A nanobody against NADH dehydrogenase subunit E

The surface covered by this nanobody was a mostly helical patch, with hydrophobic side chains lying beside charged ones, on NADH dehydrogenase subunit E from Rhodobacterales, possibly one domain of that protein. The structures and binding outcomes here were all computed, with no affinity measurements behind them.

Target sequence: MRLRFLLPLILMASSGSVAAQGALERDPIVRAGFYAIGLADEVRRNCPQISPRLVRAYSYLKSLESYARNAGYSEAEIQALTKNKDAKNALRAEIRADLASRGATPGNASGYCAVGRQEIARGTEAGKLLQEN

Starting nanobody: QVQLQESGGGLVQPGGSLRLSCAASGRTFSYILISWFRQAPGKEREFVAVASKFDGSPFYADSVQGRFTVSRDDAKNTVYLQMNSLKPEDTAVYYCAILRPRSLWDFEVYWGQGTQVTVSS

Here is the predicted structure of the unmutated complex.
Amino acid sequence: MRLRFLLPLILMASSGSVAAQGALERDPIVRAGFYAIGLADEVRRNCPQISPRLVRAYSYLKSLESYARNAGYSEAEIQALTKNKDAKNALRAEIRADLASRGATPGNASGYCAVGRQEIARGTEAGKLLQEN
Amino acid sequence: QVQLQESGGGLVQPGGSLRLSCAASGRTFSYILISWFRQAPGKEREFVAVASKFDGSPFYADSVQGRFTVSRDDAKNTVYLQMNSLKPEDTAVYYCAILRPRSLWDFEVYWGQGTQVTVSS
């Protein structure tokens, strides 16, 4: 009985509630998460043999929102995140450059499929959002 | 245009059960995800559950995990939310919604009309 009371109190005392001061779209965890989502999105759009796991993709997006809320970002900042076109376009450009360096270029479905299979086999965050047909 | 109509709400005692229905009409074959949200008085609308029409296991908010279950009847174009072990904290207007991905990080939301669930202590 006393161990249960001590254990919860210890866990509660370790909370890091200080809000991040930087823009949400530049937060390393949020950016890595959106990179994974965006990479999966490019693969599923361009490889007919790979489909998105839509429930997992939506739940992953919600987990990033939960992370941001716990890091102290406001609901307004969180809701604005997916509407920031400039940040999304910049990230897409990075993702497409990465894909091109890996042989996935417009009109080359086999290149996208190879990247997708690699992500799935490696169990990356992007690969977790995808499945082979 | 898709239209969504929830039904099955009502008054129930704590520990009781309700099954909500969400009937879709219109051009419903274009939707891919169906979700449930709820809004308690004075609170923001919150996510409850999401399911794919095609594949995958449903995903539930932590507050309802193990008590709520999403199911579907494709012949009737209807999605259900089975709510068991109801608590006063579950009192809210429940909405179903269709989520259509513009991308995997940007979902367009089409809301139903809502149905009231009241769990009285």

Numbering runs sequentially along each chain, without an antibody scheme. Every mutation was in the nanobody, and each round was built on and compared with the running best, initially the starting design.

Round one combined P58L and L104V. In CDR2, P58 grazed target V55, while in CDR3, L104 nestled against target A40, D41, P52 and A57 and made a backbone hydrogen bond to D41. The calculation strongly disfavored the pair. No reliable pose emerged. Valine may be too short for that hollow, though P58L could also be responsible.

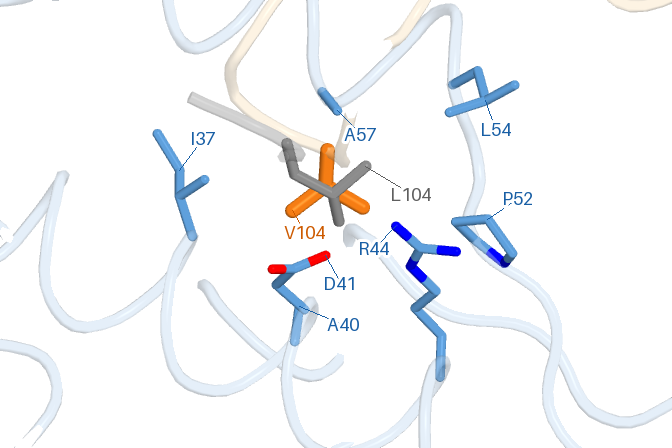
L104V near target D41, P52 and A57, with the old side chain gray, the new one orange and the target blue. Throughout, dashed lines are the polar contacts of just the one model drawn; a bond that most other predictions lack is treated as absent in the text.

Round two tried F59N in CDR2 and P101I in CDR3, where the original residues rested on target S59 and L54, respectively. Binding was predicted to suffer. I101 still met L54, but N59 found no steady partner, and nanobody L104 lost target A57. A small polar amide probably covered this surface less well than a ring.

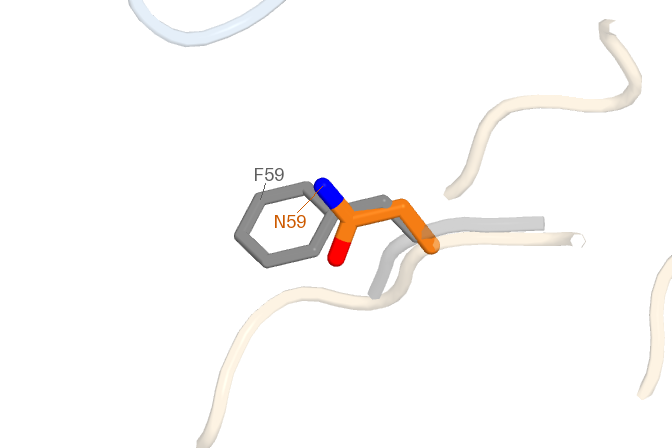
F59N, with the old binder laid onto the new pose and no target residue near enough to draw.

In round three came D55Y and L99W. CDR2's D55 brushed target V55 and Q131, and CDR3's L99 leaned on target Y58. These mutations were predicted to impair binding severely. Yet Y55 reached target S51, P52 and L54, and W99 kept Y58, so the contacts did not explain the loss.

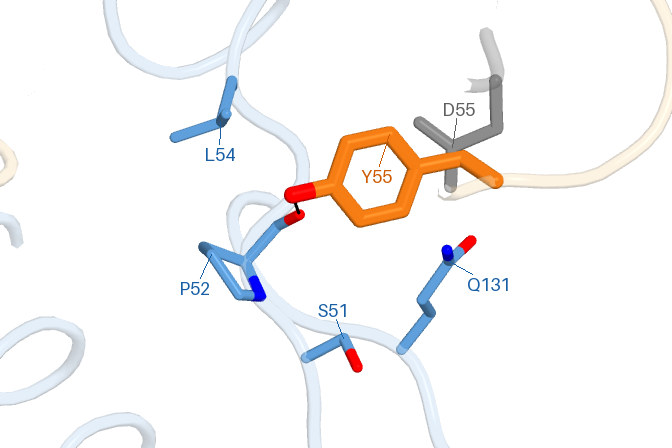
D55Y beside target S51, P52, L54 and Q131.

Round four paired S52N with R102K. S52, in CDR2, skimmed target V55, and R102, in CDR3, hydrogen-bonded through its backbone to target R45. Predicted binding was essentially unchanged, and the starting design stayed. N52 lightly touched target L54 and V55. K102 kept the bond, as one might expect of a main-chain interaction.

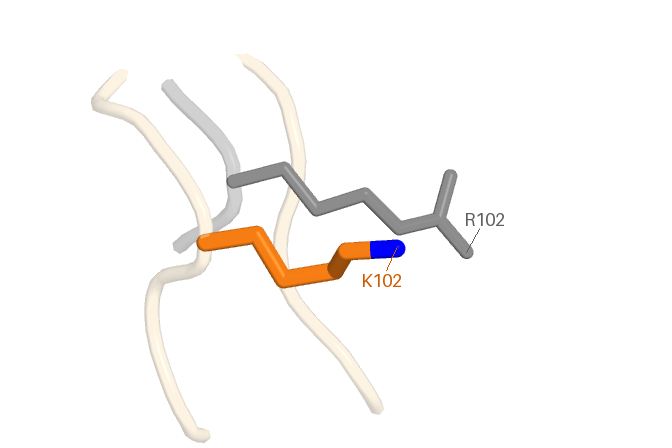
R102K, with no target residue close enough to show.

Round five introduced P58T and S103T, at the light contact with target V55 and at a CDR3 serine bordering target D41, R44 and R45. The calculation favored this design, which became the running best. Both threonines touched the target only lightly, with T103 also reaching R92. Elsewhere, nanobody S57 settled on target V55, and nanobody W105 hydrogen-bonded to the backbone of target F34. Removing proline may have let CDR2 relax, but neither mutation was tested alone.

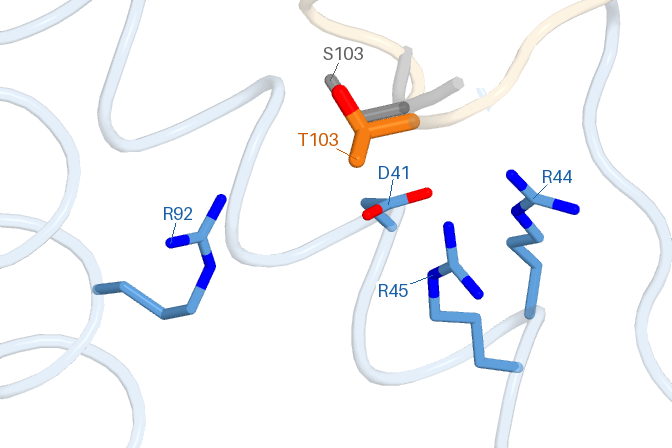
S103T among target D41, R44, R45 and R92.

Round six made Y31L, T103S and V109P. Y31, in CDR1, grazed target S51 and L54, T103 bordered the charged cluster, and V109, in CDR3, had no steady contact. The set was predicted to improve binding and was carried forward, along with T58. Neither L31 nor P109 held the target, and S103 lost the touch on R92. Nanobody F59 gained target K62, while nanobody L33 lost target V55 and Y58. The benefit may have been indirect, perhaps through proline stiffening CDR3.

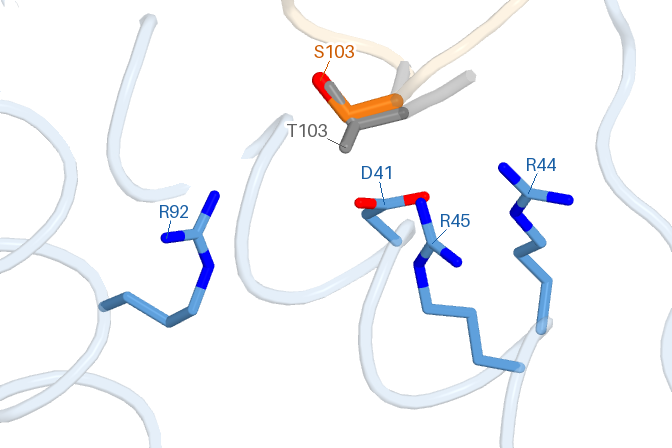
T103S beside target D41, R44, R45 and R92.

Round seven brought L33I, S52Y and S103R. CDR1's L33 lay against target L54, while the serines skimmed target V55 and the charged cluster. Predicted binding fell sharply. The pose shifted, and I33 only brushed L54. R103 formed salt bridges with target D41 and E42 but also approached target R45, R92 and R96. Repulsion from those arginines may have outweighed the attraction, and the bulk of Y52 may have contributed.

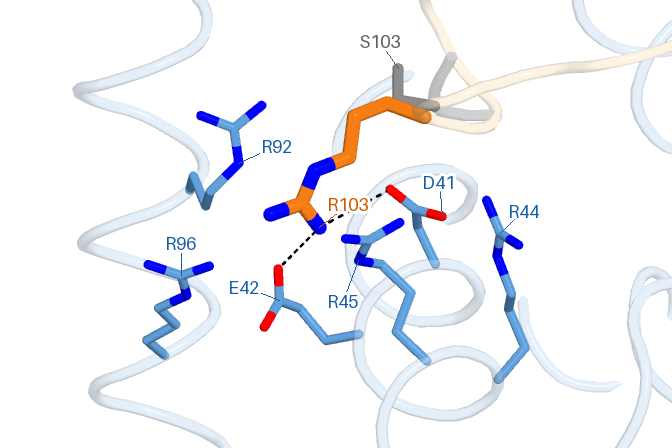
R103 from the S103R mutation amid target D41, E42, R44, R45, R92 and R96.

Round eight joined S52F, F59N and L104V. S52 grazed target V55, F59 covered target S59 and K62, and L104 occupied its hollow by target A40 and P52. This combination was heavily disfavored by the calculation. As in round one, which shared L104V, no dependable pose appeared, casting suspicion on the valine without isolating it.

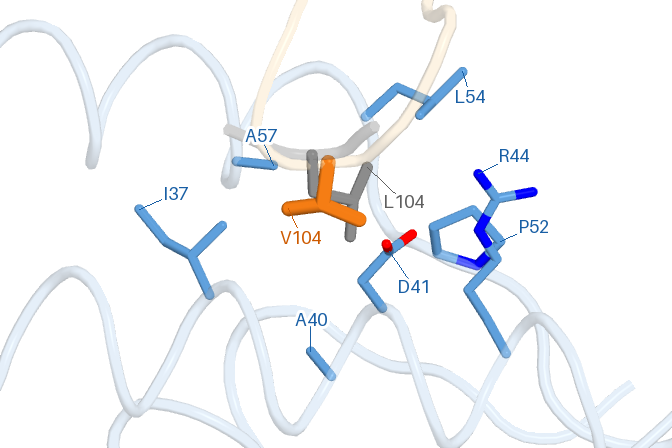
L104V near target A40, D41, P52 and A57.

Round nine tested A51V, F59L and W105L. CDR2's A51 brushed target V55, and F59 lay on target S59 and K62. Besides its hydrogen bond, CDR3's W105 contacted target F34, I37, G38, K88, L91, R92 and I95. The calculation saw little difference, and the running best stood. V51 had no steady partner, L59 kept only S59, and L105 only F34 and I37. New packing may have compensated, from nanobody L33 on target V55 and Y58 and nanobody F54 on target S51.

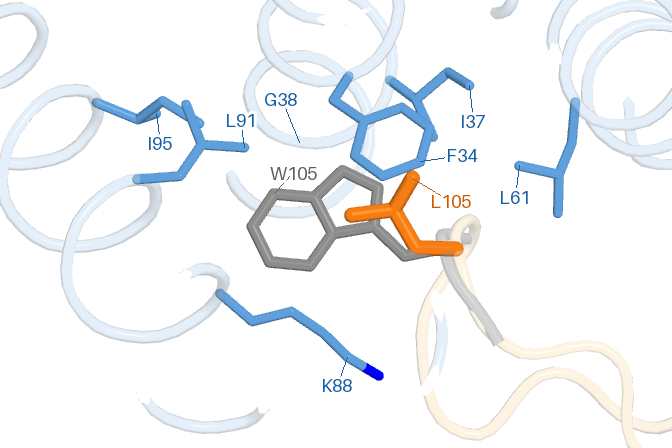
W105L beside target F34, I37, G38, K88, L91 and I95.

Round ten changed two CDR3 residues with P101L and F107W. P101 rested on target L54, and F107 on target Y58. The pair was predicted to impair binding. L101 moved to target R44, W107 covered both L54 and Y58, and nanobody F59 lost target K62. The larger side chains may have unsettled the loop.

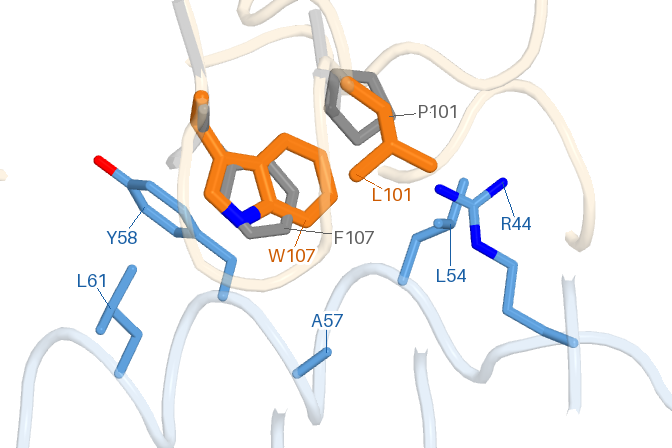
P101L and F107W near target R44, L54, A57, Y58 and L61.

Round eleven combined F107W, again at the contact with target Y58, with D106E, where a CDR3 aspartate just reached target K88. The calculation disfavored the result. E106 formed a salt bridge with K88, and W107 spread over target L54, A57 and Y58. However, nanobody P101 lost target L54 and nanobody F59 lost target K62, suggesting that new contacts displaced old ones.

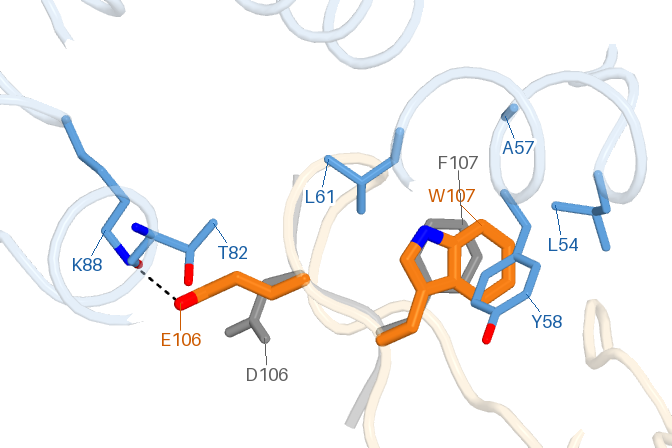
D106E and F107W with target L54, A57, Y58 and K88.

Round twelve applied D106E and F107W at those same contacts, plus G56P at a CDR2 glycine with no steady partner. Predicted binding matched the running best, which was retained. E106 and W107 behaved as before, and P56 brushed target M1. This time nanobody F59 kept target K62, and nanobody V50 gained target Y58. As the only difference from round eleven, G56P apparently offset the penalty, perhaps by steadying CDR2.

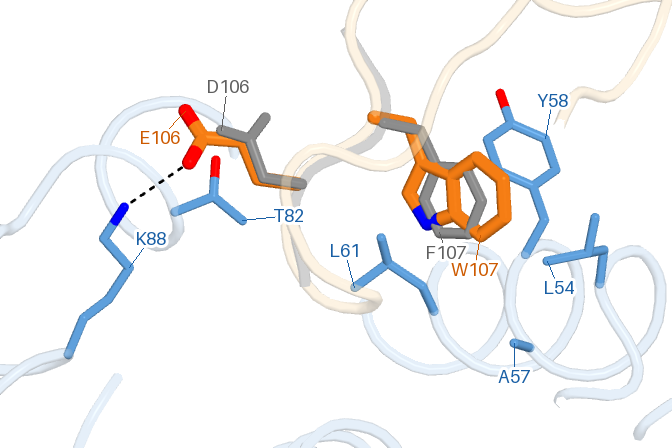
D106E and F107W near target L54, Y58, L61 and K88.

Round thirteen comprised T58V, L99Y and F107Y. T58 grazed target V55, while L99 and F107 both pressed on target Y58. A large loss of binding was predicted. V58 lost its contact, Y99 hydrogen-bonded to target Y58, and Y107 added target L61. Meanwhile, nanobody W105 lost its bond to target F34, and nanobody P101 left target L54. The tyrosines may have crowded CDR3.

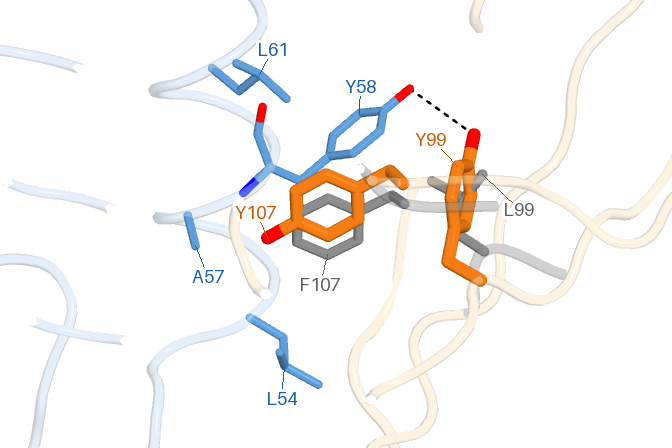
L99Y and F107Y around target L54, A57, Y58 and L61.

Round fourteen used T58N, L99T and S103A, at residues touching target V55, Y58 and the charged cluster, respectively. The calculation came down heavily against them. N58 and A103 kept their light contacts, but T99 lost target Y58, and nanobody W105 exchanged its bond to target F34 for a backbone bond to K88. With rounds three and thirteen, this suggested that leucine fits position 99 better than larger or smaller residues.

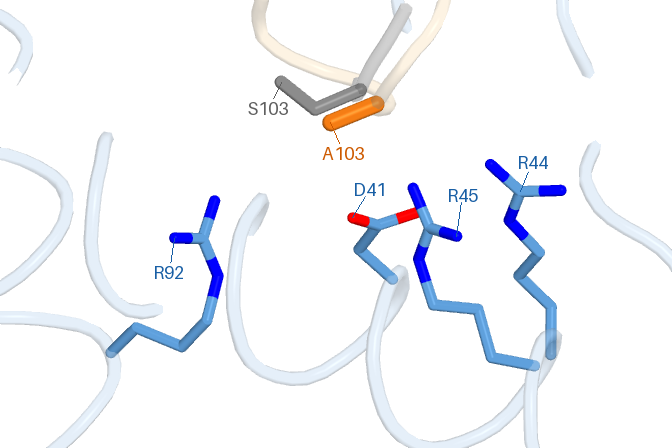
S103A next to target D41, R44, R45 and R92.

Round fifteen took T58I, L104Y and D106Y. T58 brushed target V55, L104 filled its hollow, and D106 skimmed target K88. These were predicted to impair binding greatly. I58 still grazed V55, and Y106 brushed target L61. Y104 additionally reached target I37, R44 and L129 but lacked the backbone bond to D41, suggesting that the ring was too large to sit as leucine had.

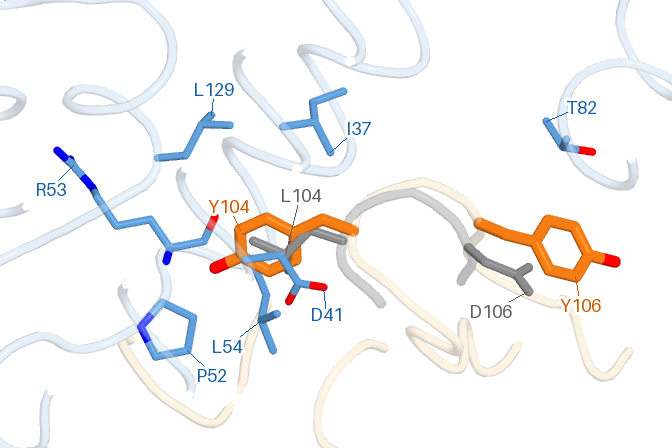
L104Y and D106Y near target I37, D41, P52, L54 and L129.

The best design overall came from round six and carried Y31L, P58T and V109P. It had a confidently modelled interface and was predicted to bind far better than the start.

Final nanobody: QVQLQESGGGLVQPGGSLRLSCAASGRTFSLILISWFRQAPGKEREFVAVASKFDGSTFYADSVQGRFTVSRDDAKNTVYLQMNSLKPEDTAVYYCAILRPRSLWDFEPYWGQGTQVTVSS

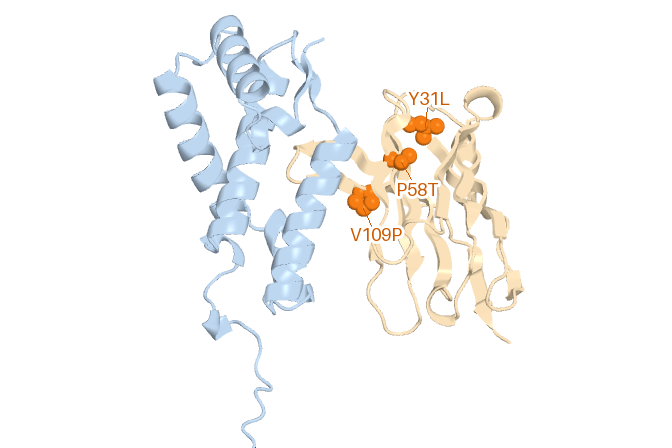
The final complex, with the target pale blue, the binder pale orange and side chains differing from the start as orange spheres.

For this target, the predictions favored a largely hydrophobic interface centered on CDR3. They preferred leucine at nanobody position 104, between target A40, D41, P52 and A57, and nonpolar F47, L99 and F107 against target Y58. Nanobody L33 and P101 covered target L54, and F59 covered target S59 and K62. W105 lay against the helices bearing target F34 and L91, although leucine was tolerated at 59 and 105 in one combination. Position 102 accepted arginine or lysine, and 103 serine or threonine.

The predictions argued against resizing positions 99 and 104, asparagine at 59, larger rings at 107, and arginine at 103 beside the target's own arginines, though each came with other mutations. Extra contacts and salt bridges did not ensure better predicted binding. The favored changes lay at the margins and left the central packing largely in place.